User: How does a small protein grip a site that mixes charged side chains, aromatic rings and exposed backbone? The target is an acyl-CoA N-acyltransferase, and the binder is a 66-residue minibinder.

Target sequence: MEVRTERCFIRPFKERDIDDFMVYRNDMDWMKYQGFKGLSKEEYRKELLPDHSLQDGRQLAIVSNKTDAVIGDIFLKQEEDSVFWIGYTIHPSSARQGYAYEAVLGVIEALKSKGATCVKAGVESENAASIQLLKKLDFHYIGFEEDEEVFMLSL

Starting binder: MTNEERLERLMERFKITPKQARRHFRRFKKEQKRKGNAGLSEEEYMERFLDMLENGRGTYLDMFVN

In silico complex, binder last:
């Protein structure tokens, strides 16, 4: 999957992306809510470079059109025929500049064009910034499940 | 190695808390049941979960927004 937005190119990871990715994924304070962090470069290569199916779940790089650097990533997993889970992380140096909104919206629109009818996201109750972003994207709260707040967007 | 020891090693490797690990495991079980794998023991579900993470699917742990 490749998605272009005004400022971003969302695509599969390449070998050259891993150093950029590691900078923020190994920042343990920034990554406190996430579970995929703190690995060696070789471990990240093994996890990120294989062409995993959407059913298995996969990461996509958010690449800046201006700098050609990785400024974040998106996780996608197909749950059912037309239902997807989405996760995202933005590099702290790029935070609060609308990149997460722009990139996630672009991916949602690409999923819709391919027949997706529902996108879900899980978020820690304490992560107010991400909750506000999901609301801005028109996600609606659907309940507290498995120790997380779950939001859903009908497409 | 026991499933408990495997889980502890994965939590250290991925730098996740027991709460986070339990959350992902419960989600994984729900998915397994939805796919028609209902009626397994807790140990059998845990074994499938650990096998997945040990075989290069650690990005599963990123099904969460930041």
């Amino acid at each position: 999957m490749e998605v272009r937005t005004e400022r971003c190119f969302i695509r599969p990871f390449k070998e050259r992306d891993i150093d950029d990715f590691m900078v923020y994924r190994n920042d343990m304070d920034w990554m406190k809510y996430q579970g995929f962090k703190g690995l060696s470069k070789e471990e990240y290569r093994k996890e990120l470079l294989p062409d995993h199916s959407l059913q298995d779940g996969r990461q996509l790089a958010i690449v800046s059109n201006k700098t050609d650097a990785v400024i974040g990533d998106i996780f996608l997993k197909q749950e059912e025929d037309s239902v997807f889970w989405i996760g995202y992380t933005i590099h702290p140096s790029s935070a609060r500049q609308g990149y997460a909104y722009e990139a996630v919206l672009g991916v949602i629109e690409a999923l819709k064009s391919k027949g997706a009818t529902c996108v879900k996201a899980g978020v820690e109750s304490e992560n107010a910034a991400s909750i506000q972003l999901l609301k801005k994207l028109d996600f609606h709260y659907i309940g507290f499940e498995e120790d997380e707040e779950v939001f859903m967007l009908s497409l | 190695m026991t499933n408990e020891e495997r889980l502890e090693r994965l939590m250290e490797r991925f730098k996740i808390t027991p709460k986070q690990a339990r959350r992902h495991f419960r989600r994984f079980k729900k998915e397994q049941k939805r796919k028609g794998n209902a009626g397994l023991s807790e140990e059998e579900y845990m074994e499938r979960f650990l096998d997945m993470l040990e075989n290069g699917r650690g990005t599963y742990l990123d099904m969460f927004v930041n």

Reply: It has to offset the cost of stripping water from polar groups while fitting against the nonpolar ones. All structures and outcomes here are computed predictions, with no experimental test behind them. Swaps always refer to binder residues.

User: What about R57F with D62S? R57 salt-bridges target D56, and D62 pairs with target R25 but lies near target D73.

Reply: This candidate ranks far better and becomes the current lead. F57 rests against target H52 and D56, while S62 hydrogen-bonds to target Q59. Added ring contact and relief from D73's like charge may both help.

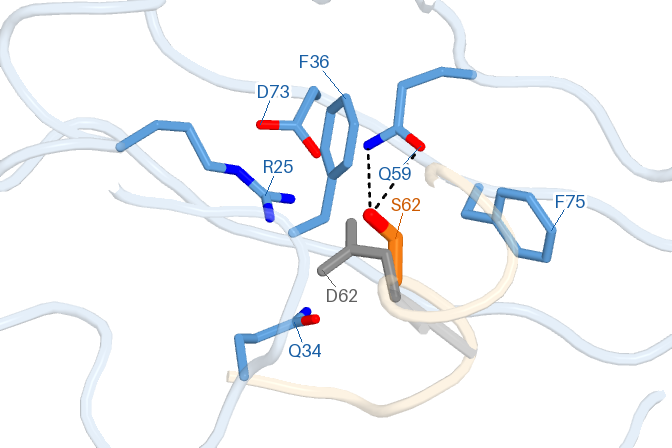
D62S near target R25, Q59 and D73, with the old side chain gray, the new one orange and target residues blue. These views use one predicted model apiece and draw its polar contacts as dashes; the text follows the consensus of the predictions, so the two can differ.

User: And R23K with M52F? R23, in helix 2, salt-bridges target E124; M52, in helix 3, has no lasting target contact.

Reply: The pair ranks better and is carried forward. K23 pairs with both E124 and E148 on the target, and F52 just grazes target D56. Lysine may fit this acidic patch well, but the two effects cannot be separated.

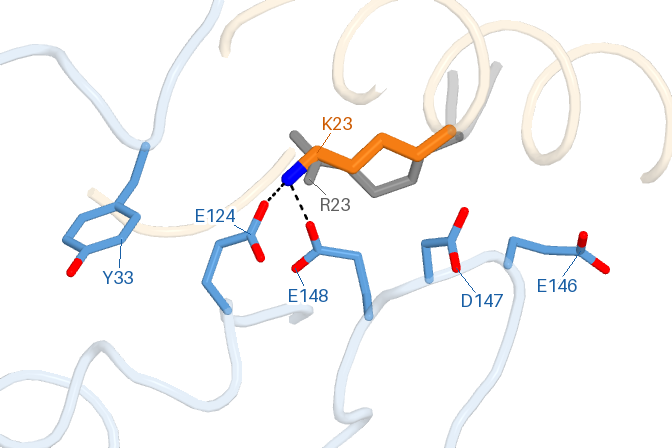
R23K beside target E124, D147 and E148.

User: How do T59F and Y60E fare? In helix 4, T59 touches target F36, E47, Q59 and F75, and Y60 leans on target K77.

Reply: Far worse than the current lead, so both are dropped. E60 gains a salt bridge to K77 and F59 reaches target H52, but binder F14 and I16 lose the target's G35–F36 loop. The larger ring may pry that region apart.

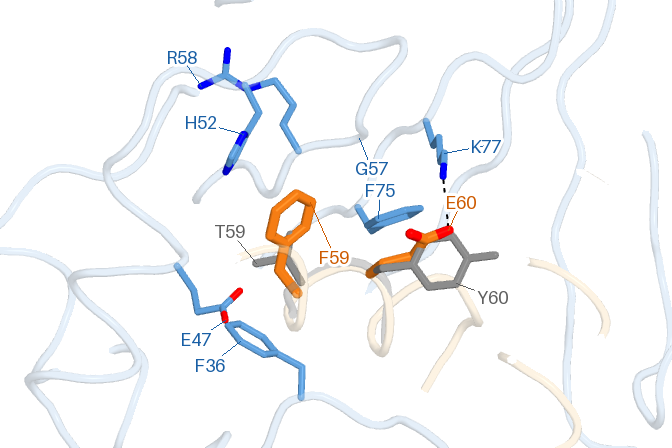
T59F and Y60E among target F36, H52, F75 and K77.

User: Take G58V with M63Y. G58's backbone bonds to target E47, and M63, in the C-terminal tail, lies against target F75, K77 and W85.

Reply: That ranks far worse. V58 adds contact with target F36 and Y63 hydrogen-bonds to W85, yet a backbone bond from position 63 to target G87 disappears, as does binder F14's contact with F36. Extra bulk plausibly shifts the binder.

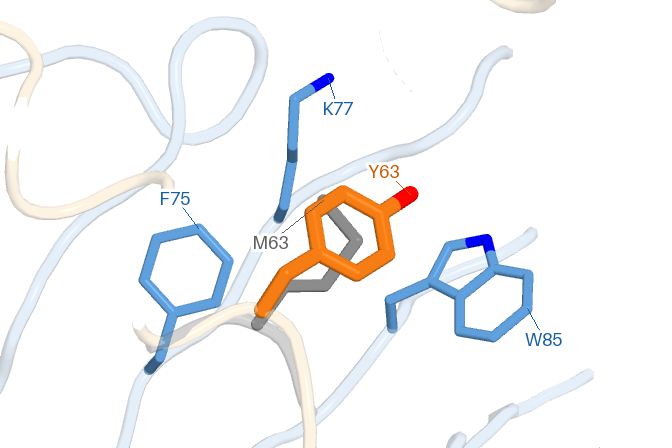
M63Y against target F75, K77 and W85.

User: What of G56P and V65E? G56's backbone bonds to target H52. V65 nestles against target Y88 and V123 and pairs backbones with target G122.

Reply: The ranking is far worse, and the binder can no longer be placed reliably. Proline might distort the loop before helix 4, or glutamate might be costly in valine's nonpolar niche.

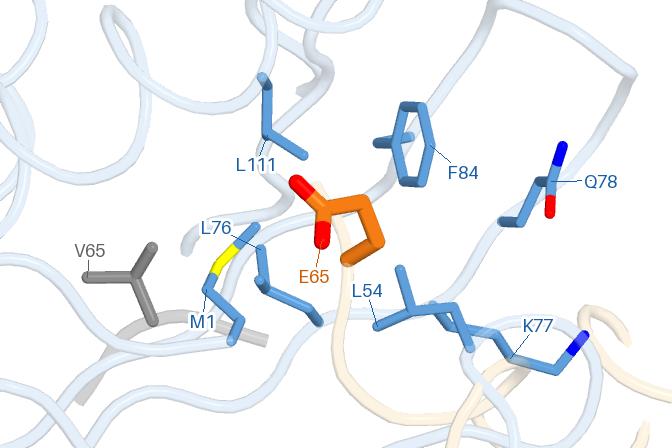
V65E, with the variant laid onto the earlier design's pose and target L76, K77 and F84 drawn.

User: Consider L61I with F64Y. L61 contacts target G35 and F36, pairing backbones with G35; F64 touches target G122 and E148.

Reply: Together they rank far worse. Y64 adds a hydrogen bond to E148, but I61 loses the backbone pairing, and binder K23 loses its salt bridge to E148. Isoleucine's branching or tyrosine's added length may disturb a close fit.

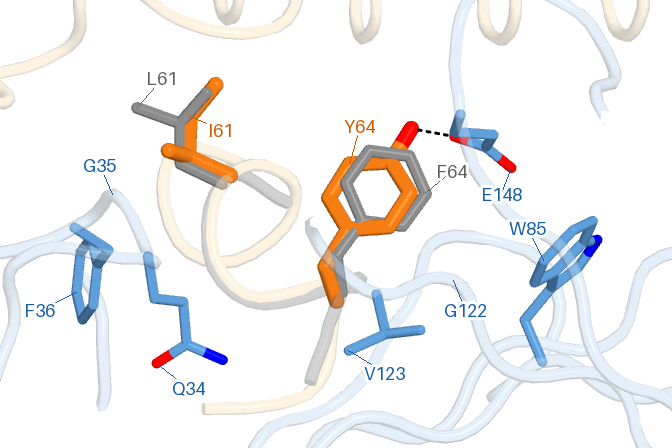
F64Y and L61I near target G35, F36, G122 and E148.

User: How about L53F and Y60F? L53 only brushes target E47, and Y60 rests on target K77.

Reply: This one ranks worse. Both phenylalanines keep those contacts, while binder R13 and I16 slip off target L39 and G35. The local contacts offer no clear explanation.

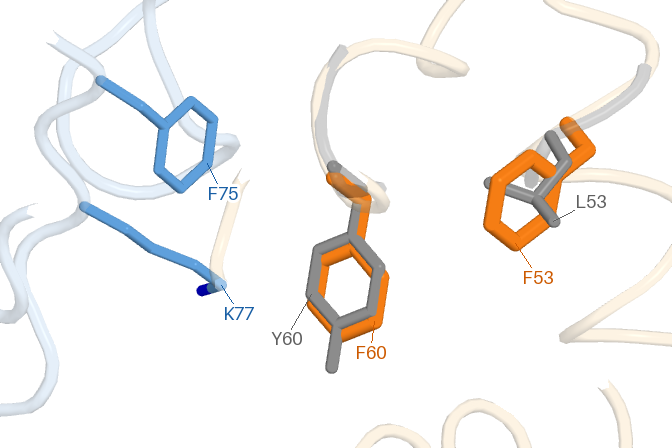
Y60F and L53F, with target F75 and K77.

User: Suppose R27K comes with M63R. R27, in helix 2, touches target W85 and salt-bridges target E145; M63 covers target F75, K77 and W85.

Reply: The result ranks worse. K27 loses the salt bridge, and R63 leaves K77 and W85 to pair with target E148, which binder K23 gives up. Arginine seems to trade away a useful fit for an acid that already has a partner.

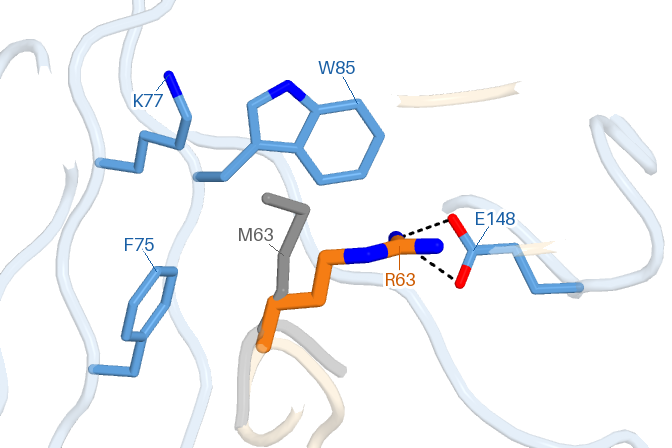
M63R among target F75, K77, W85 and E148.

User: What happens with R27Y and F64T? R27 still meets target W85 and E145, and F64 target G122 and E148.

Reply: They rank better, giving a new current lead. Y27 lies along target W85, E146 and E148, hydrogen-bonding to E148. T64 bonds to E148 too, and to G122's backbone. A small hydroxyl side chain may suit this polar spot, with tyrosine supplying ring contact nearby, though neither swap is isolated.

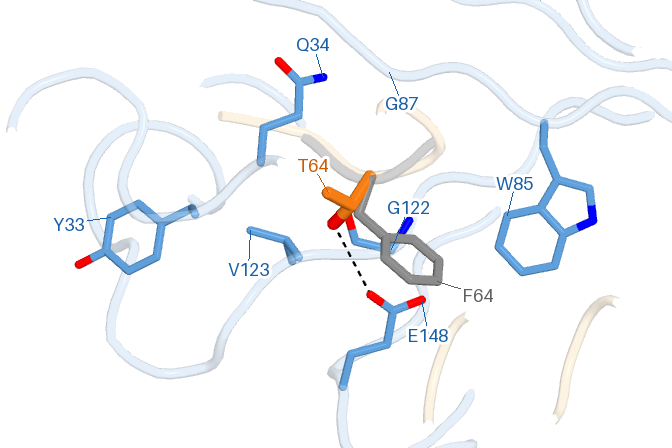
F64T near target Q34, G122 and E148.

User: And E31K with N66D? E31 salt-bridges target K77. The terminal N66 hydrogen-bonds to the backbones of target W30, Y33 and Y88.

Reply: These rank far worse, with no dependable binding arrangement predicted. K31 would face a like charge, and aspartate lacks the amide that lets asparagine donate bonds to backbone carbonyls. Either could be responsible.

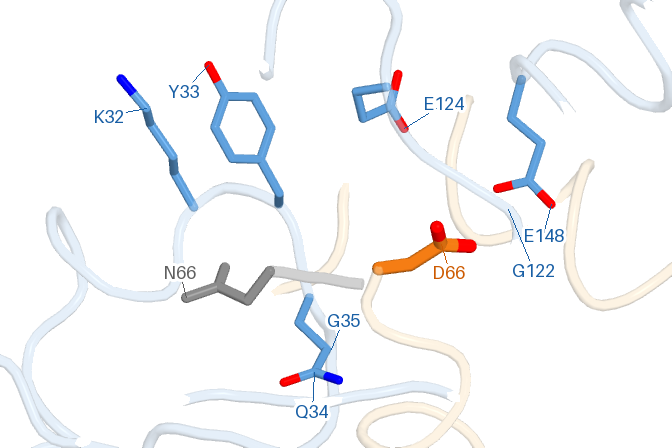
N66D, with the variant laid onto the earlier design's pose and target Y33, Q34 and E124 drawn.

User: What about F14Y and K23R? F14, in helix 1, sits against target F36 and L39; K23 pairs with target E124 and E148.

Reply: The ranking is about the same, and the current lead stays. Y14 adds a hydrogen bond to target E47, and R23 keeps lysine's salt bridges. Either positive residue appears to serve, hinting that M52F mattered in the earlier gain.

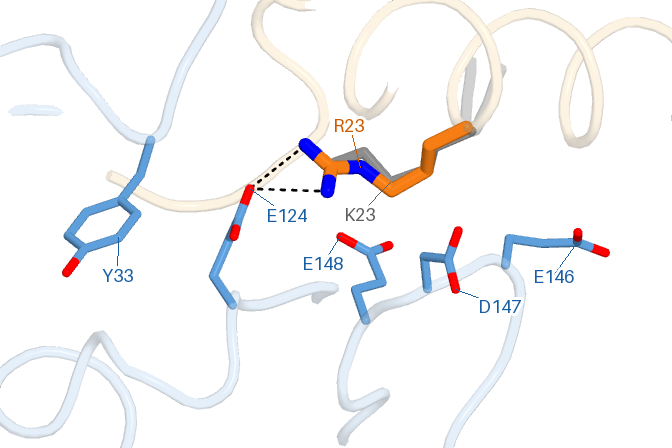
K23R beside target E124, E146 and E148.

User: How does E31Q with V65R do? E31 pairs with target K77, and V65 fits against target Y88 and V123.

Reply: It ranks far worse. Q31 still hydrogen-bonds to K77, but R65 abandons valine's niche and the backbone pairing with target G122, touching target Q34 instead. As with glutamate, a charged side chain probably fits poorly here, though the lost salt bridge may contribute.

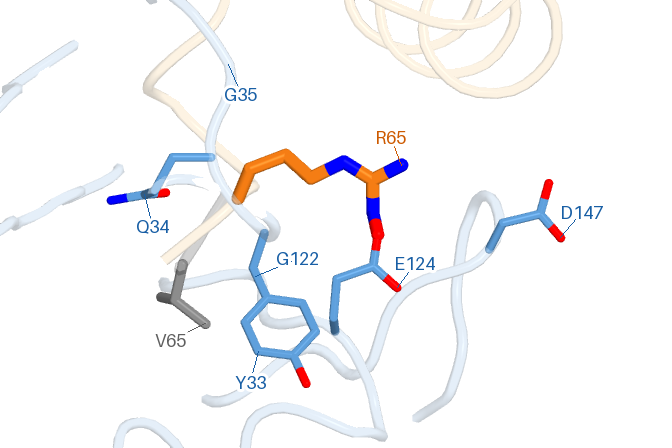
V65R near target Y33, Q34 and G122, with the old binder laid onto the new pose.

User: Take K19E with F57L. K19 salt-bridges target E124, and F57 contacts target H52 and D56.

Reply: That candidate ranks worse. L57 keeps the same neighbours, while E19 makes no persistent target contact. Reversing a charge beside the acidic patch is a plausible cause, as is losing the ring.

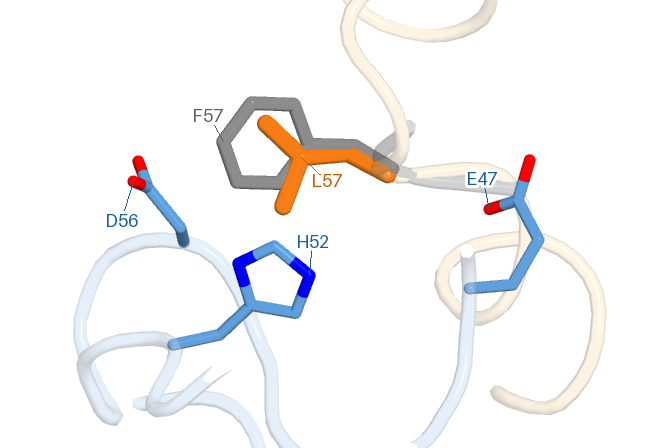
F57L beside target E47, H52 and D56.

User: What of F14I and N66Q? F14 touches target F36 and L39, and N66's backbone bonds include one to target S130.

Reply: Their ranking is worse. I14 loses F36. Q66 keeps much of asparagine's network and adds a bond to target Q34's backbone, but loses S130. The missing ring or the longer amide may loosen the fit.

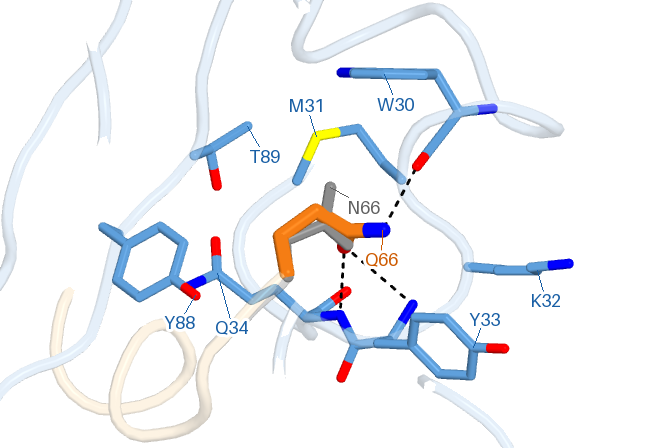
N66Q among target W30, Y33, Q34 and Y88.

User: Consider L61F with S62D. L61 contacts target G35 and F36, and S62 hydrogen-bonds to target R25 and Q59.

Reply: This also ranks worse. F61 loses F36 and the backbone pairing with G35. D62 salt-bridges R25 but again sits near target D73. That fits a preference for serine, although both comparisons involve another swap.

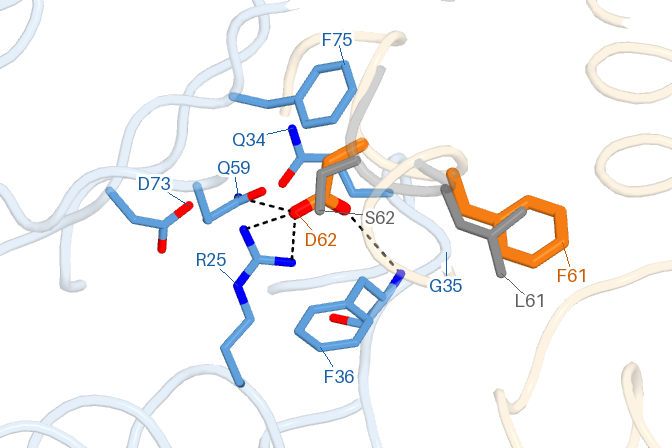
S62D and L61F near target R25, G35, F36 and D73.

User: And Q20K with M63S? Q20 bonds to target K32's backbone, while M63 spans target F75, K77 and W85.

Reply: Here the ranking is far worse. K20 shifts to target Y33, S63 retains only F75, and binder K19 and K23 both lose target E124. Serine is probably too short to cover methionine's patch, but Q20K may share the blame.

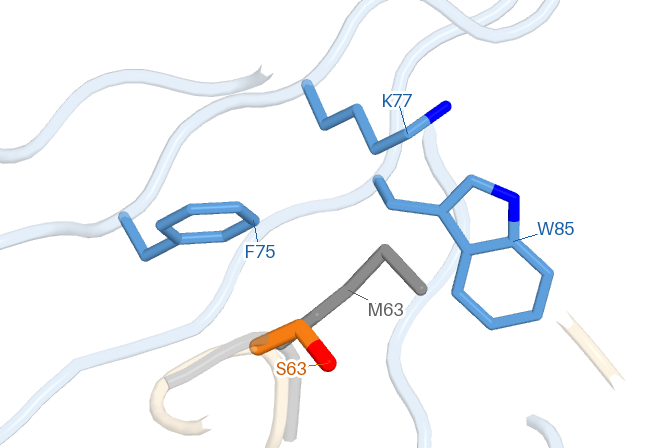
M63S with target F75, K77 and W85.

User: How about F14Y with E31D? F14 lies on target F36 and L39, and E31 pairs with target K77.

Reply: It ranks roughly level, leaving the current lead in place. Y14 again bonds to target E47, and D31 keeps the salt bridge. Charge seems to matter more than length at position 31.

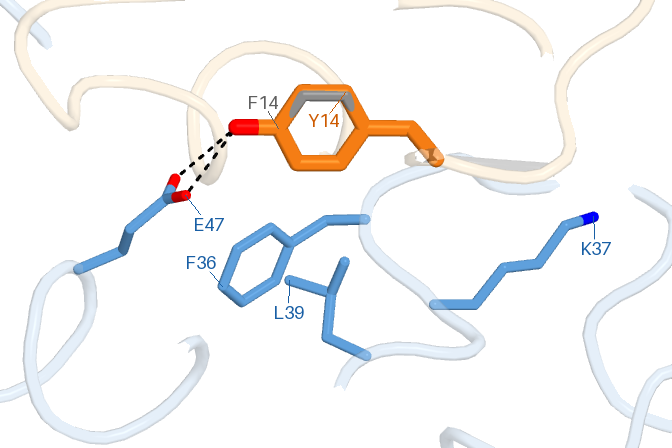
F14Y among target F36, L39 and E47.

User: What happens with L61M and T64V? L61 meets target G35 and F36; T64 hydrogen-bonds to target G122 and E148.

Reply: The pair ranks worse. M61 preserves leucine's contacts, whereas V64 loses both of those bonds despite gaining backbone pairing with target Y88. Valine is shaped like threonine, so the missing hydroxyl is the likelier cause.

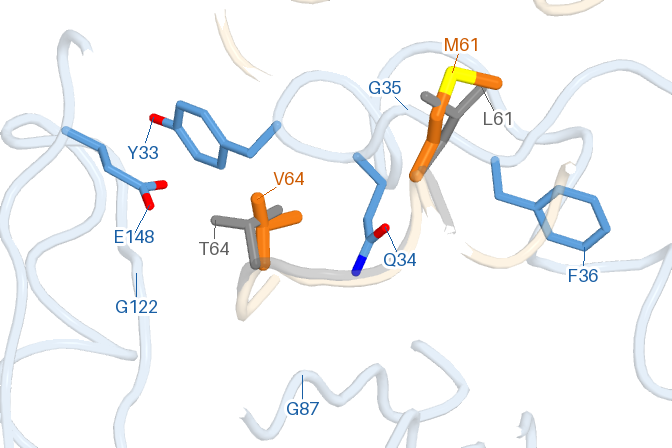
T64V and L61M near target G35, F36, G122 and E148.

User: What about F14Y with F52N? F14 rests on target F36 and L39, and F52 merely skims target D56.

Reply: This candidate ranks worse. Y14 bonds to target E47 as before, and N52 has no stable target contact. Since F14Y appears in candidates that rank level, F52N is the suspect. The ring may support the binder's own fold, which these contacts cannot show.

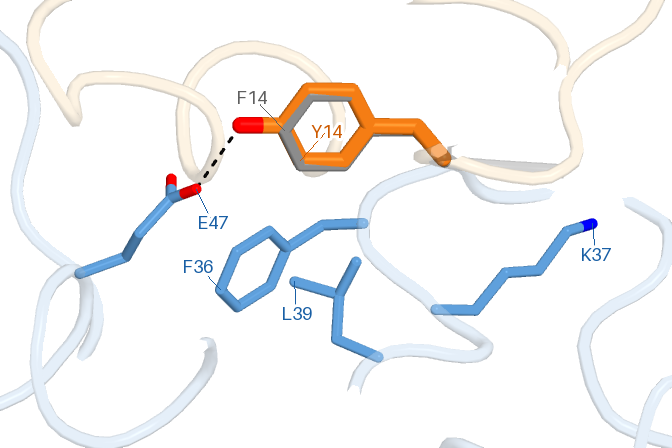
F14Y beside target F36, K37, L39 and E47.

User: Which design comes out best, and what does this target want?

Reply: The best carries R23K, R27Y, M52F, R57F, D62S and F64T. It ranks far better than the start, with a confidently predicted interface.

Its sequence: MTNEERLERLMERFKITPKQARKHFRYFKKEQKRKGNAGLSEEEYMERFLDFLENGFGTYLSMTVN

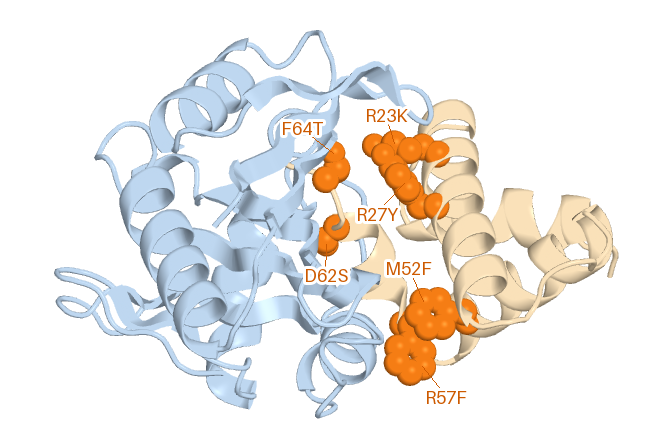
The whole final complex, with the target pale blue, the binder pale orange and side chains that differ from the start as orange spheres.

Reply: The predictions favor a closely fitted helix 4 and tail. That means small G58 and T59, leucine at 61 against target G35 and F36, and neutral serine at 62 near target D73. Methionine at 63 covers target F75 and W85, and threonine at 64 bonds to target G122 and E148. Valine at 65 fills the niche by target Y88 and V123, and asparagine at 66 bonds to the target's backbone.

Around this, they favor positive residues at binder positions 19 and 23 facing target E124 and E148, and an acid at 31 facing target K77. Rings suit position 14 on target F36, 27 on target W85, 57 on target H52, and 52 despite its slight contact.

They disfavor added bulk at 58 and 59, charge at 63, 65 or 66, and gaining a salt bridge at the expense of fit or backbone pairing. Because the swaps come in pairs, each single-position preference remains an inference.